The site to be covered on this Xcc1710-like domain-containing protein from Woeseia mixes two kinds of chemistry. A helix exposes methionine, phenylalanine and alanine between charged arginines, so a binder has to bury a greasy patch while giving the charges beside it either partners or access to water. The binder here is a nanobody (VHH).

Target sequence: MKFTRDNHTHLSIRRIERGALTIGEETFTESIALTSDTLLRDWPELAVDQLDLNALQRLLDEKPEVIVLGTGWQHQFAPRELMFDLARRGIGLETMDTPAACRTFNILVGEGRRPAALLLID

Starting nanobody: EVQLLESGGGLVQPGGSLRLSCAASGRTFGIIRMAWFRQAPGKERELVSEIFENGSTNYADSVKGRFTISRDNSKNTLYLQMNSLKPEDTAVYYCNALDEDRLRYSLYWGQGTLVTVSS

Folding the sequences together gives this model.
Amino acid sequence: MKFTRDNHTHLSIRRIERGALTIGEETFTESIALTSDTLLRDWPELAVDQLDLNALQRLLDEKPEVIVLGTGWQHQFAPRELMFDLARRGIGLETMDTPAACRTFNILVGEGRRPAALLLID
Amino acid sequence: EVQLLESGGGLVQPGGSLRLSCAASGRTFGIIRMAWFRQAPGKERELVSEIFENGSTNYADSVKGRFTISRDNSKNTLYLQMNSLKPEDTAVYYCNALDEDRLRYSLYWGQGTLVTVSS
Repeated sequence: MKFTRDNHTHLSIRRIERGALTIGEETFTESIALTSDTLLRDWPELAVDQLDLNALQRLLDEKPEVIVLGTGWQHQFAPRELMFDLARRGIGLETMDTPAACRTFNILVGEGRRPAALLLID
Repeated sequence: EVQLLESGGGLVQPGGSLRLSCAASGRTFGIIRMAWFRQAPGKERELVSEIFENGSTNYADSVKGRFTISRDNSKNTLYLQMNSLKPEDTAVYYCNALDEDRLRYSLYWGQGTLVTVSS
């Protein structure tokens, strides 16, 4: 039997406003990435249609089961090559607008999954 | 909702052969790519081979010439023929499917089948 100390200390997105996200007690107005226990700051400006594995390396280092990509307040499509590249690593990719990505991330973490989210704020 | 079920694993001596099967059920007409992954003890899961809807295939360098991936669309079944098996091929082998529905992509996994190569 495995005992865990705390199943309520995971990160979640608490507020979603146009141009701003509140994660935990901190508000972000620039793009941000996270897992259930790690906040990944300082993301360069990213063009969704030019994303590749190199741009996502910091997320890949967290070994997620799925990447949830929030493409901003308008939905955009990620490159097909990125999706296949992630599939070759056994990682799913879910793309959606950023508000939907926030809600999806919270759901996946609550289900005990291991998502990583990259949330673009435009 | 794709369900994947692997079979065909077992214990085999070095130099031997095994054929793995993966039966797909559910919404299978959206599957655009299937693959075999493996995870050896203490190692990360790695891609072994993949096959696309158009029949093209890729193989990890460590298995080229020894393993053959194939698919029987009439039975919705993926196969991996493994020949000239080596102890380093010992792993749990996982079936994997990439499904596409109107530009939405989903990745499905089987539960795995154990292959042990040992004298």

Nothing here is measured: the structures are predicted, and each mutation's effect is inferred from how the model scores the interface. Residues are numbered sequentially along each chain, not by an antibody scheme. All mutations are in the nanobody, and each variant is built from and compared with the baseline, the best design up to that point.

## Variant 1: E50->F

With E50->F in CDR2, the nanobody is predicted to bind far more weakly. In the baseline, E50 lies against target R88 and forms a salt bridge with it, whereas the variant cannot be placed on the target with confidence. An aromatic ring can stack on arginine, but here it seems a poor substitute for an opposite charge. E50 stays.

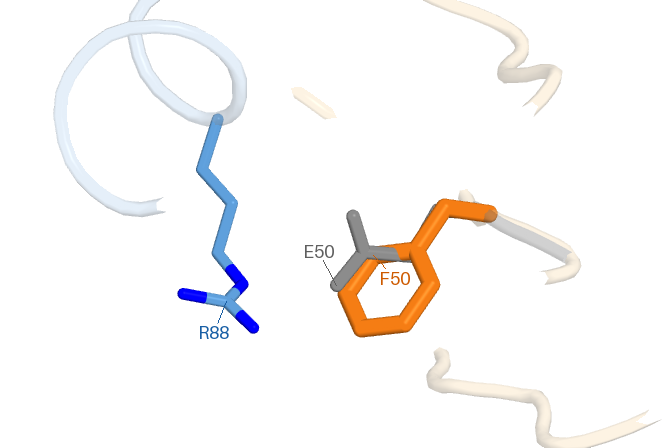
E50->F is overlaid on the baseline pose near target R88, with the old side chain gray, the new one orange and the target residue blue. Only one of the repeated predictions is pictured each time, with dashes for its possible hydrogen bonds; the text follows the consensus of the predictions, so the two can differ.

## Variant 2: E50->Y

E50->Y, at the same position, is far inferior by the score and is dropped. Tyrosine adds a hydroxyl that could hydrogen bond to target R88, yet again no reliable complex emerges. Both rings are neutral and bulkier than glutamate, so lost charge, crowding or both could be responsible.

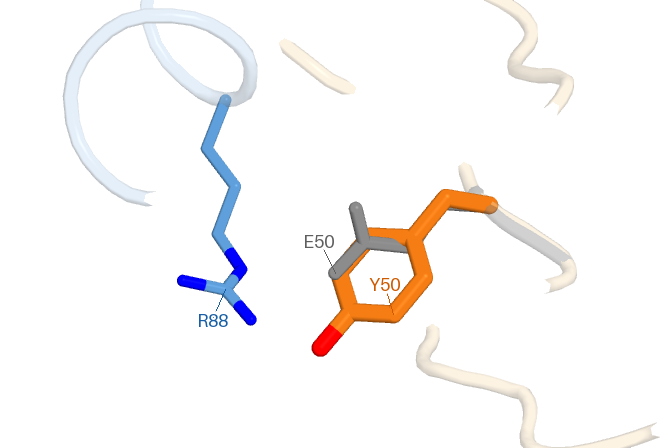
E50->Y is superimposed on the baseline pose beside target R88.

## Variant 3: I32->T

The CDR1 mutation I32->T makes binding much less likely, by the model. Binder I32 rests against F84 on the target helix, and with threonine the docking becomes uncertain. Threonine keeps the branched shape but is smaller and carries a hydroxyl, which probably sits badly against a nonpolar ring. The baseline is unchanged.

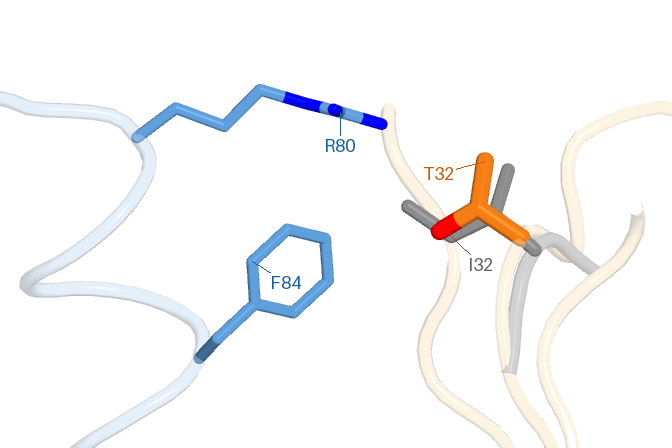
I32->T is shown with target R80 and F84.

## Variant 4: L103->M

L103->M in CDR3 leaves predicted binding about the same. Both leucine and methionine lean on F77, in a target loop. One flexible hydrophobic side chain appears to serve about as well as the other, and the baseline keeps L103.

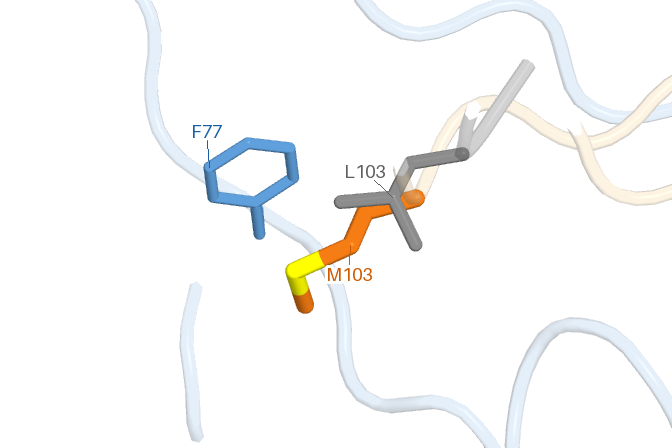
L103->M appears beside target F77.

## Variant 5: R104->K and Y105->V

Together, R104->K and Y105->V in CDR3 are far inferior by the score. In the baseline, binder R104 only grazes target E94, while binder Y105 hydrogen bonds to target R80 and covers target M83. The variant has no dependable pose. Lysine preserves the charge at 104, but valine has neither the reach nor the hydroxyl of tyrosine, making it the likelier cause, although the pair cannot separate them. Neither is kept.

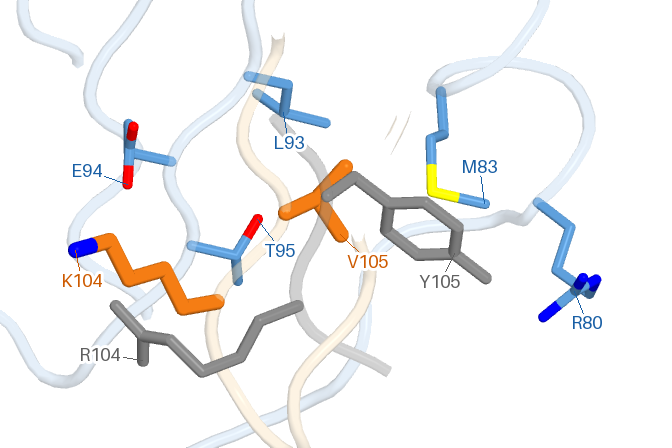
Y105->V and R104->K are shown with target R80, M83, L93, E94 and T95.

## Variant 6: F52->Q and L107->P

Combining F52->Q in CDR2 with L107->P in CDR3 greatly weakens predicted binding, and both are discarded. Binder F52 normally meets target F84, and binder L107 lies across target A87, G90, I91 and G92, where the helix ends. The model no longer settles on an arrangement. Glutamine gives up an aromatic contact, while proline shortens the side chain and constrains the backbone, so either could account for the loss.

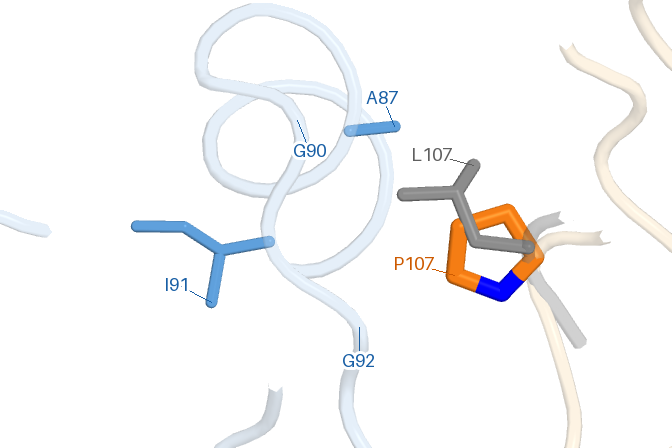
L107->P is shown with target A87, G90, I91 and G92.

## Variant 7: L103->G and R104->F

With L103->G and R104->F in CDR3, the nanobody is predicted to bind more tightly. Glycine gives up most of the contact that leucine makes with target F77. Next door, however, an arginine that hardly reaches target E94 becomes a phenylalanine that sits against target H75 and F77.

Contact with this target loop thus shifts along by one binder residue. A ring plausibly suits these two aromatic partners, and glycine may free the backbone to position it, but their separate contributions are unknown. Both mutations enter the baseline.

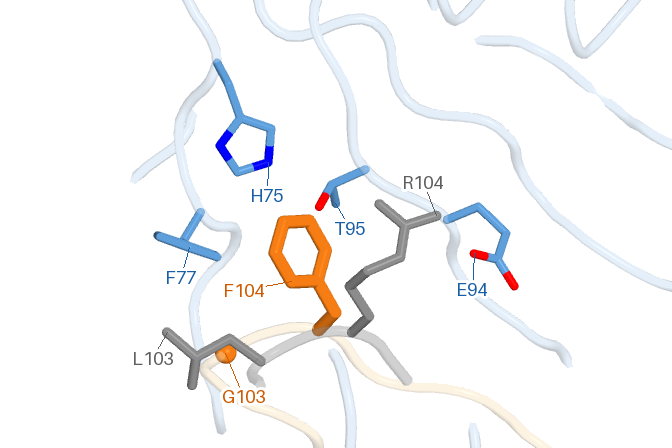
R104->F and L103->G appear with target H75, F77, E94 and T95.

## Variant 8: I32->Q and N96->L

Pairing I32->Q in CDR1 with N96->L in CDR3 gives a design much less likely to bind, by the model. No trustworthy complex is predicted. Glutamine puts a polar amide where isoleucine meets target F84, echoing the threonine variant. Binder N96 has no consistent target contact, but replacing it could disturb the base of CDR3, so the cause remains open. The baseline stands.

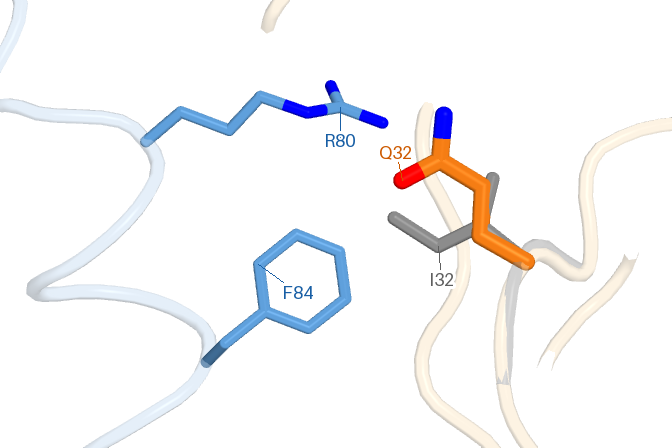
I32->Q is overlaid on the baseline pose near target R80 and F84.

## Variant 9: Y105->L

Y105->L in CDR3 is far inferior by the score. Leucine still contacts target M83 and also rests on target R80, but it cannot make the hydrogen bond that tyrosine forms with that arginine. Nonpolar contact alone seems insufficient here, pointing to a need for the hydrogen bond, the ring or both. Y105 is retained.

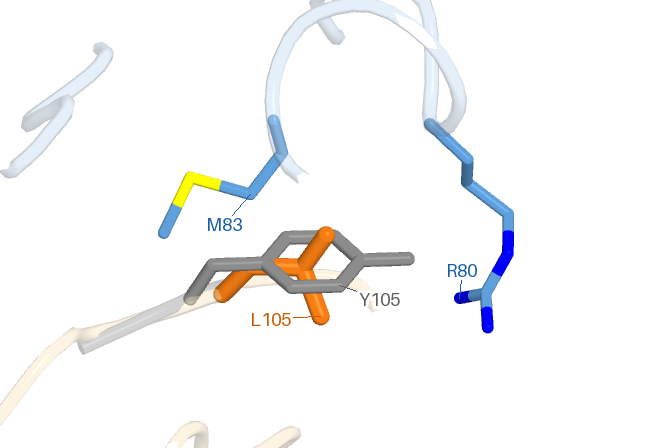
Y105->L is shown with target R80 and M83.

## Variant 10: F104->D

After F104->D in CDR3, predicted binding is weaker. Where phenylalanine lies against target H75 and F77, the short, charged aspartate only brushes those residues and target T95. This single mutation supports the idea that the ring itself contributes, and F104 stays.

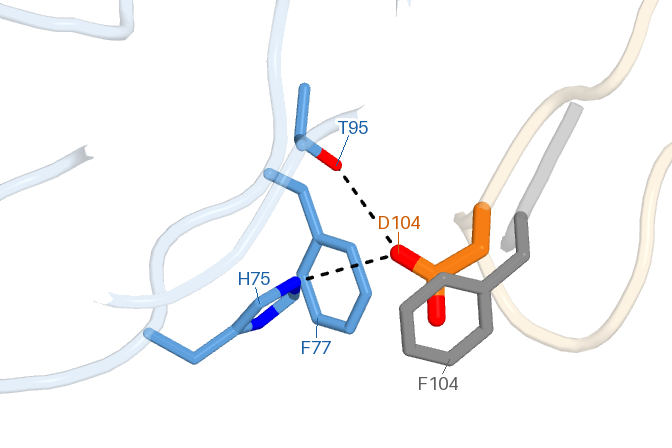
F104->D appears with target H75, F77 and T95.

## Variant 11: D99->T

D99->T in CDR3 is superior by the score and joins the baseline. Neither side chain makes a lasting contact with the target, so the contacts do not explain the gain. Removing a charge or adding a branched residue might favor a suitable loop shape, but that is conjecture.

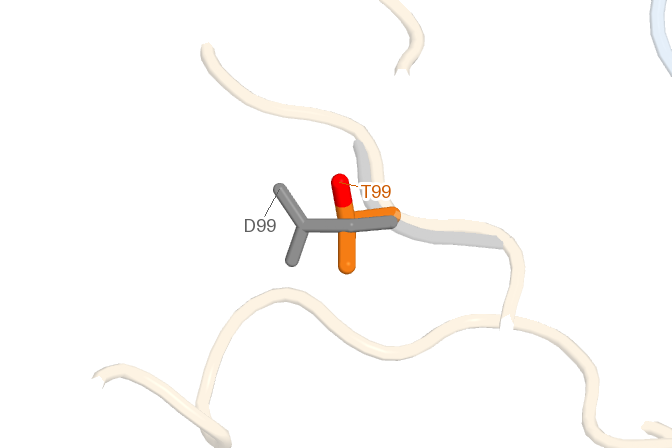
D99->T is shown with no target residue close enough to draw.

## Variant 12: Y105->L with T99 present

On the baseline that now carries T99, Y105->L is predicted to bind far more weakly. Leucine keeps the contact with target M83 and loses the hydrogen bond to target R80. Elsewhere, binder E100 gains a salt bridge with R80, while binder F104 loses its packing against target F77. The loop appears to rearrange, and the new charge pair evidently does not make up for what is lost. Tyrosine stays.

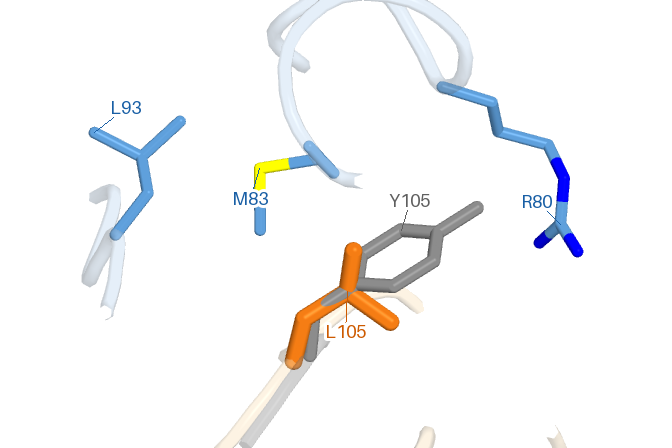
Y105->L is shown with target R80, M83 and L93.

## Variant 13: G103->L and F104->M

G103->L with F104->M makes binding much less likely, by the model. The restored leucine regains its hold on target F77, but methionine only skims target H75, F77 and T95. A flexible hydrophobic chain may be unable to replace a flat ring at 104, and losing glycine may also restrict the loop. Neither mutation is carried forward.

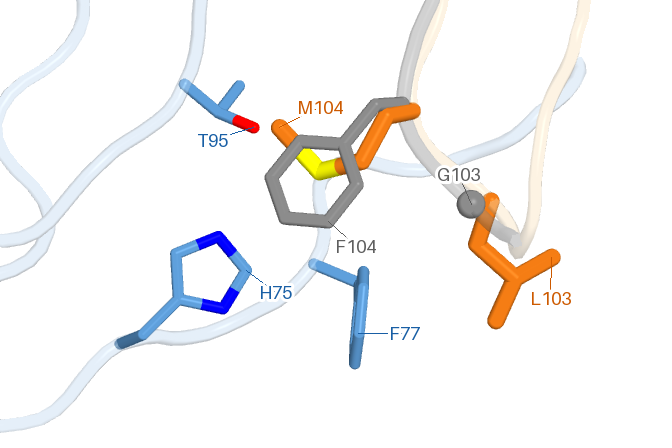
F104->M and G103->L appear with target H75, F77 and T95.

## Variant 14: Y105->E

By the score, Y105->E is far inferior to the baseline and is set aside. Glutamate could in principle pair with target R80, yet the model finds no convincing placement for the nanobody. The shorter side chain may miss the geometry of the tyrosine hydrogen bond, and it brings a charge to where the ring covers target M83.

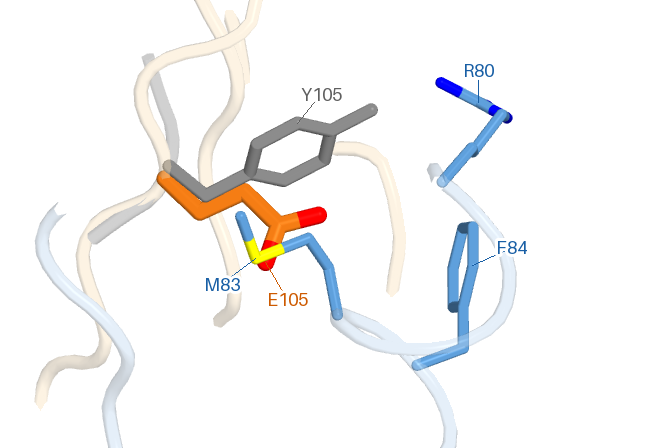
Y105->E is superimposed on the baseline pose with target R80, M83 and F84.

## Variant 15: L98->F and Y105->F

The CDR3 pair L98->F and Y105->F sharply lowers predicted binding. Binder L98 contacts target F84 and A87, and the larger F98 reaches target M83 as well. Binder F105 lies against target R80 and M83, without the hydrogen bond. A need for the tyrosine hydroxyl would fit every substitution tried at 105, but crowding at 98 could also contribute. Both mutations are dropped.

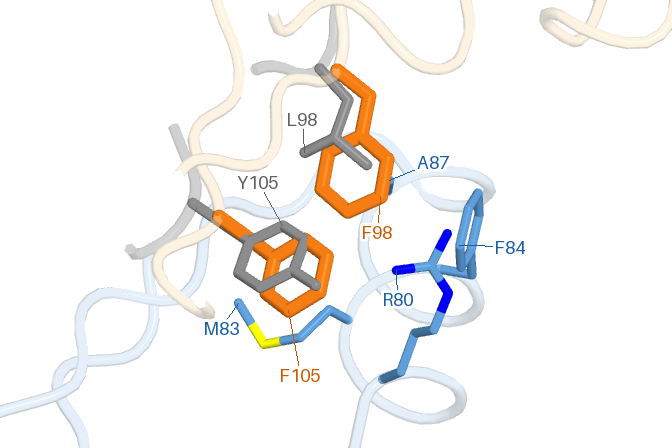
Y105->F and L98->F are shown with target R80, M83, F84 and A87.

## Variant 16: T99->D and F104->L

A variant carrying T99->D and F104->L is much less likely to bind, by the model. Binder position 99 still has no regular partner, and leucine at 104 makes only glancing contact with target H75, F77 and T95. Undoing the favorable threonine probably explains part of the drop. The rest may reflect leucine failing, like aspartate and methionine, to reproduce the packing of the ring. The baseline holds.

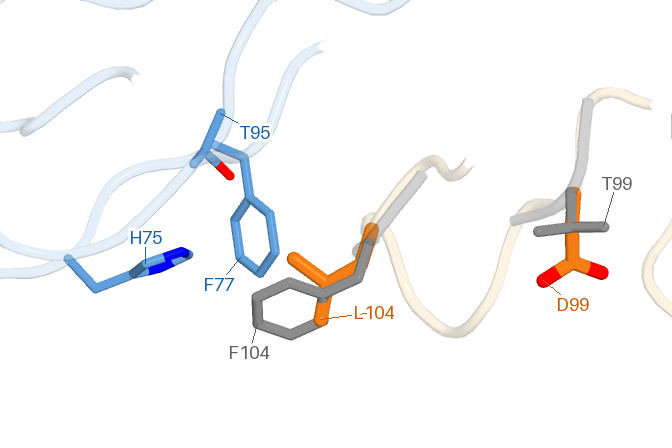
F104->L and T99->D appear with target H75, F77 and T95.

## Variant 17: E50->P

With E50->P in CDR2, predicted binding is far weaker. Proline cannot form the salt bridge to target R88, and the pose becomes unreliable. It may also distort the binder's strand, but the feature shared by all three replacements at this position is loss of the negative charge. E50 remains.

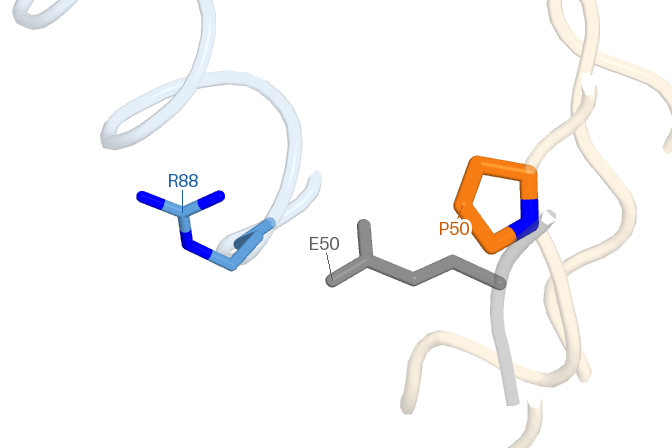
E50->P is overlaid on the baseline pose beside target R88.

## Variant 18: I32->V

I32->V in CDR1 is predicted to bind more tightly and is adopted. Valine, one carbon smaller, keeps the contact with target F84, and binder Y105 now packs against target R80 as well as hydrogen bonding to it. The trimmed side chain may let the surfaces settle closer. Threonine has nearly the same shape but fares very poorly on an earlier baseline, which suggests that this position must stay nonpolar.

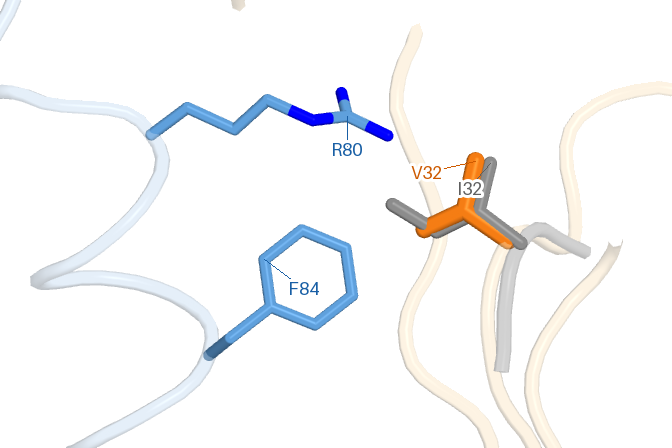
I32->V is shown with target R80 and F84.

## The resulting design

Variant 18 is the best design overall. It carries I32->V, D99->T, L103->G and R104->F, is far superior to the start by the score, and has a confidently predicted interface.

Final nanobody: EVQLLESGGGLVQPGGSLRLSCAASGRTFGIVRMAWFRQAPGKERELVSEIFENGSTNYADSVKGRFTISRDNSKNTLYLQMNSLKPEDTAVYYCNALTEDRGFYSLYWGQGTLVTVSS

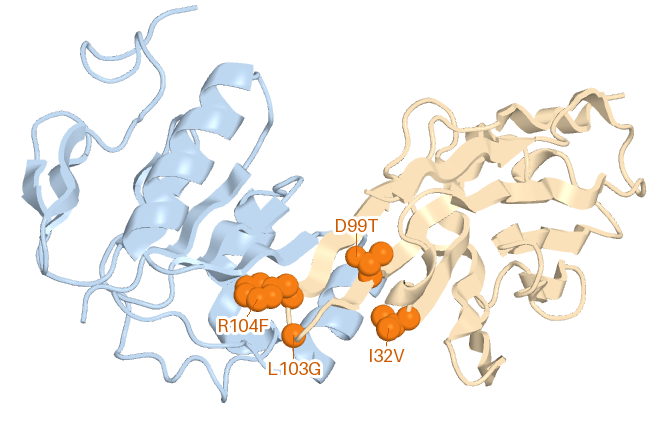
The whole final complex shows the target in pale blue and the binder in pale orange, with side chains that differ from the start as orange spheres.

## What this target wants

The predictions favor a nonpolar cover for the target helix, with specific partners for its arginines. Binder V32, F52 and L98 gather around target F84, and a small hydrophobic side chain does best at 32. Target R88 is best served by glutamate at binder position 50. Tyrosine at 105 both hydrogen bonds to target R80 and covers target M83. For target H75 and F77, the model prefers phenylalanine at 104, with glycine before it. It also prefers threonine to aspartate at 99, for reasons the contacts leave open.

Other contacts persist without being tested individually. Binder R33 hydrogen bonds to the backbone of target A87, binder E44 pairs with target K63, and binder F37, L47, L107 and W109 cover the end of the helix and the turn beyond it.

The predictions argue against a polar residue at 32, a ring or proline in place of the charge at 50, and any of the tested replacements for F104 or Y105. Keeping or adding a contact is no assurance of better predicted binding when the tyrosine hydrogen bond or the aromatic packing is lost in exchange.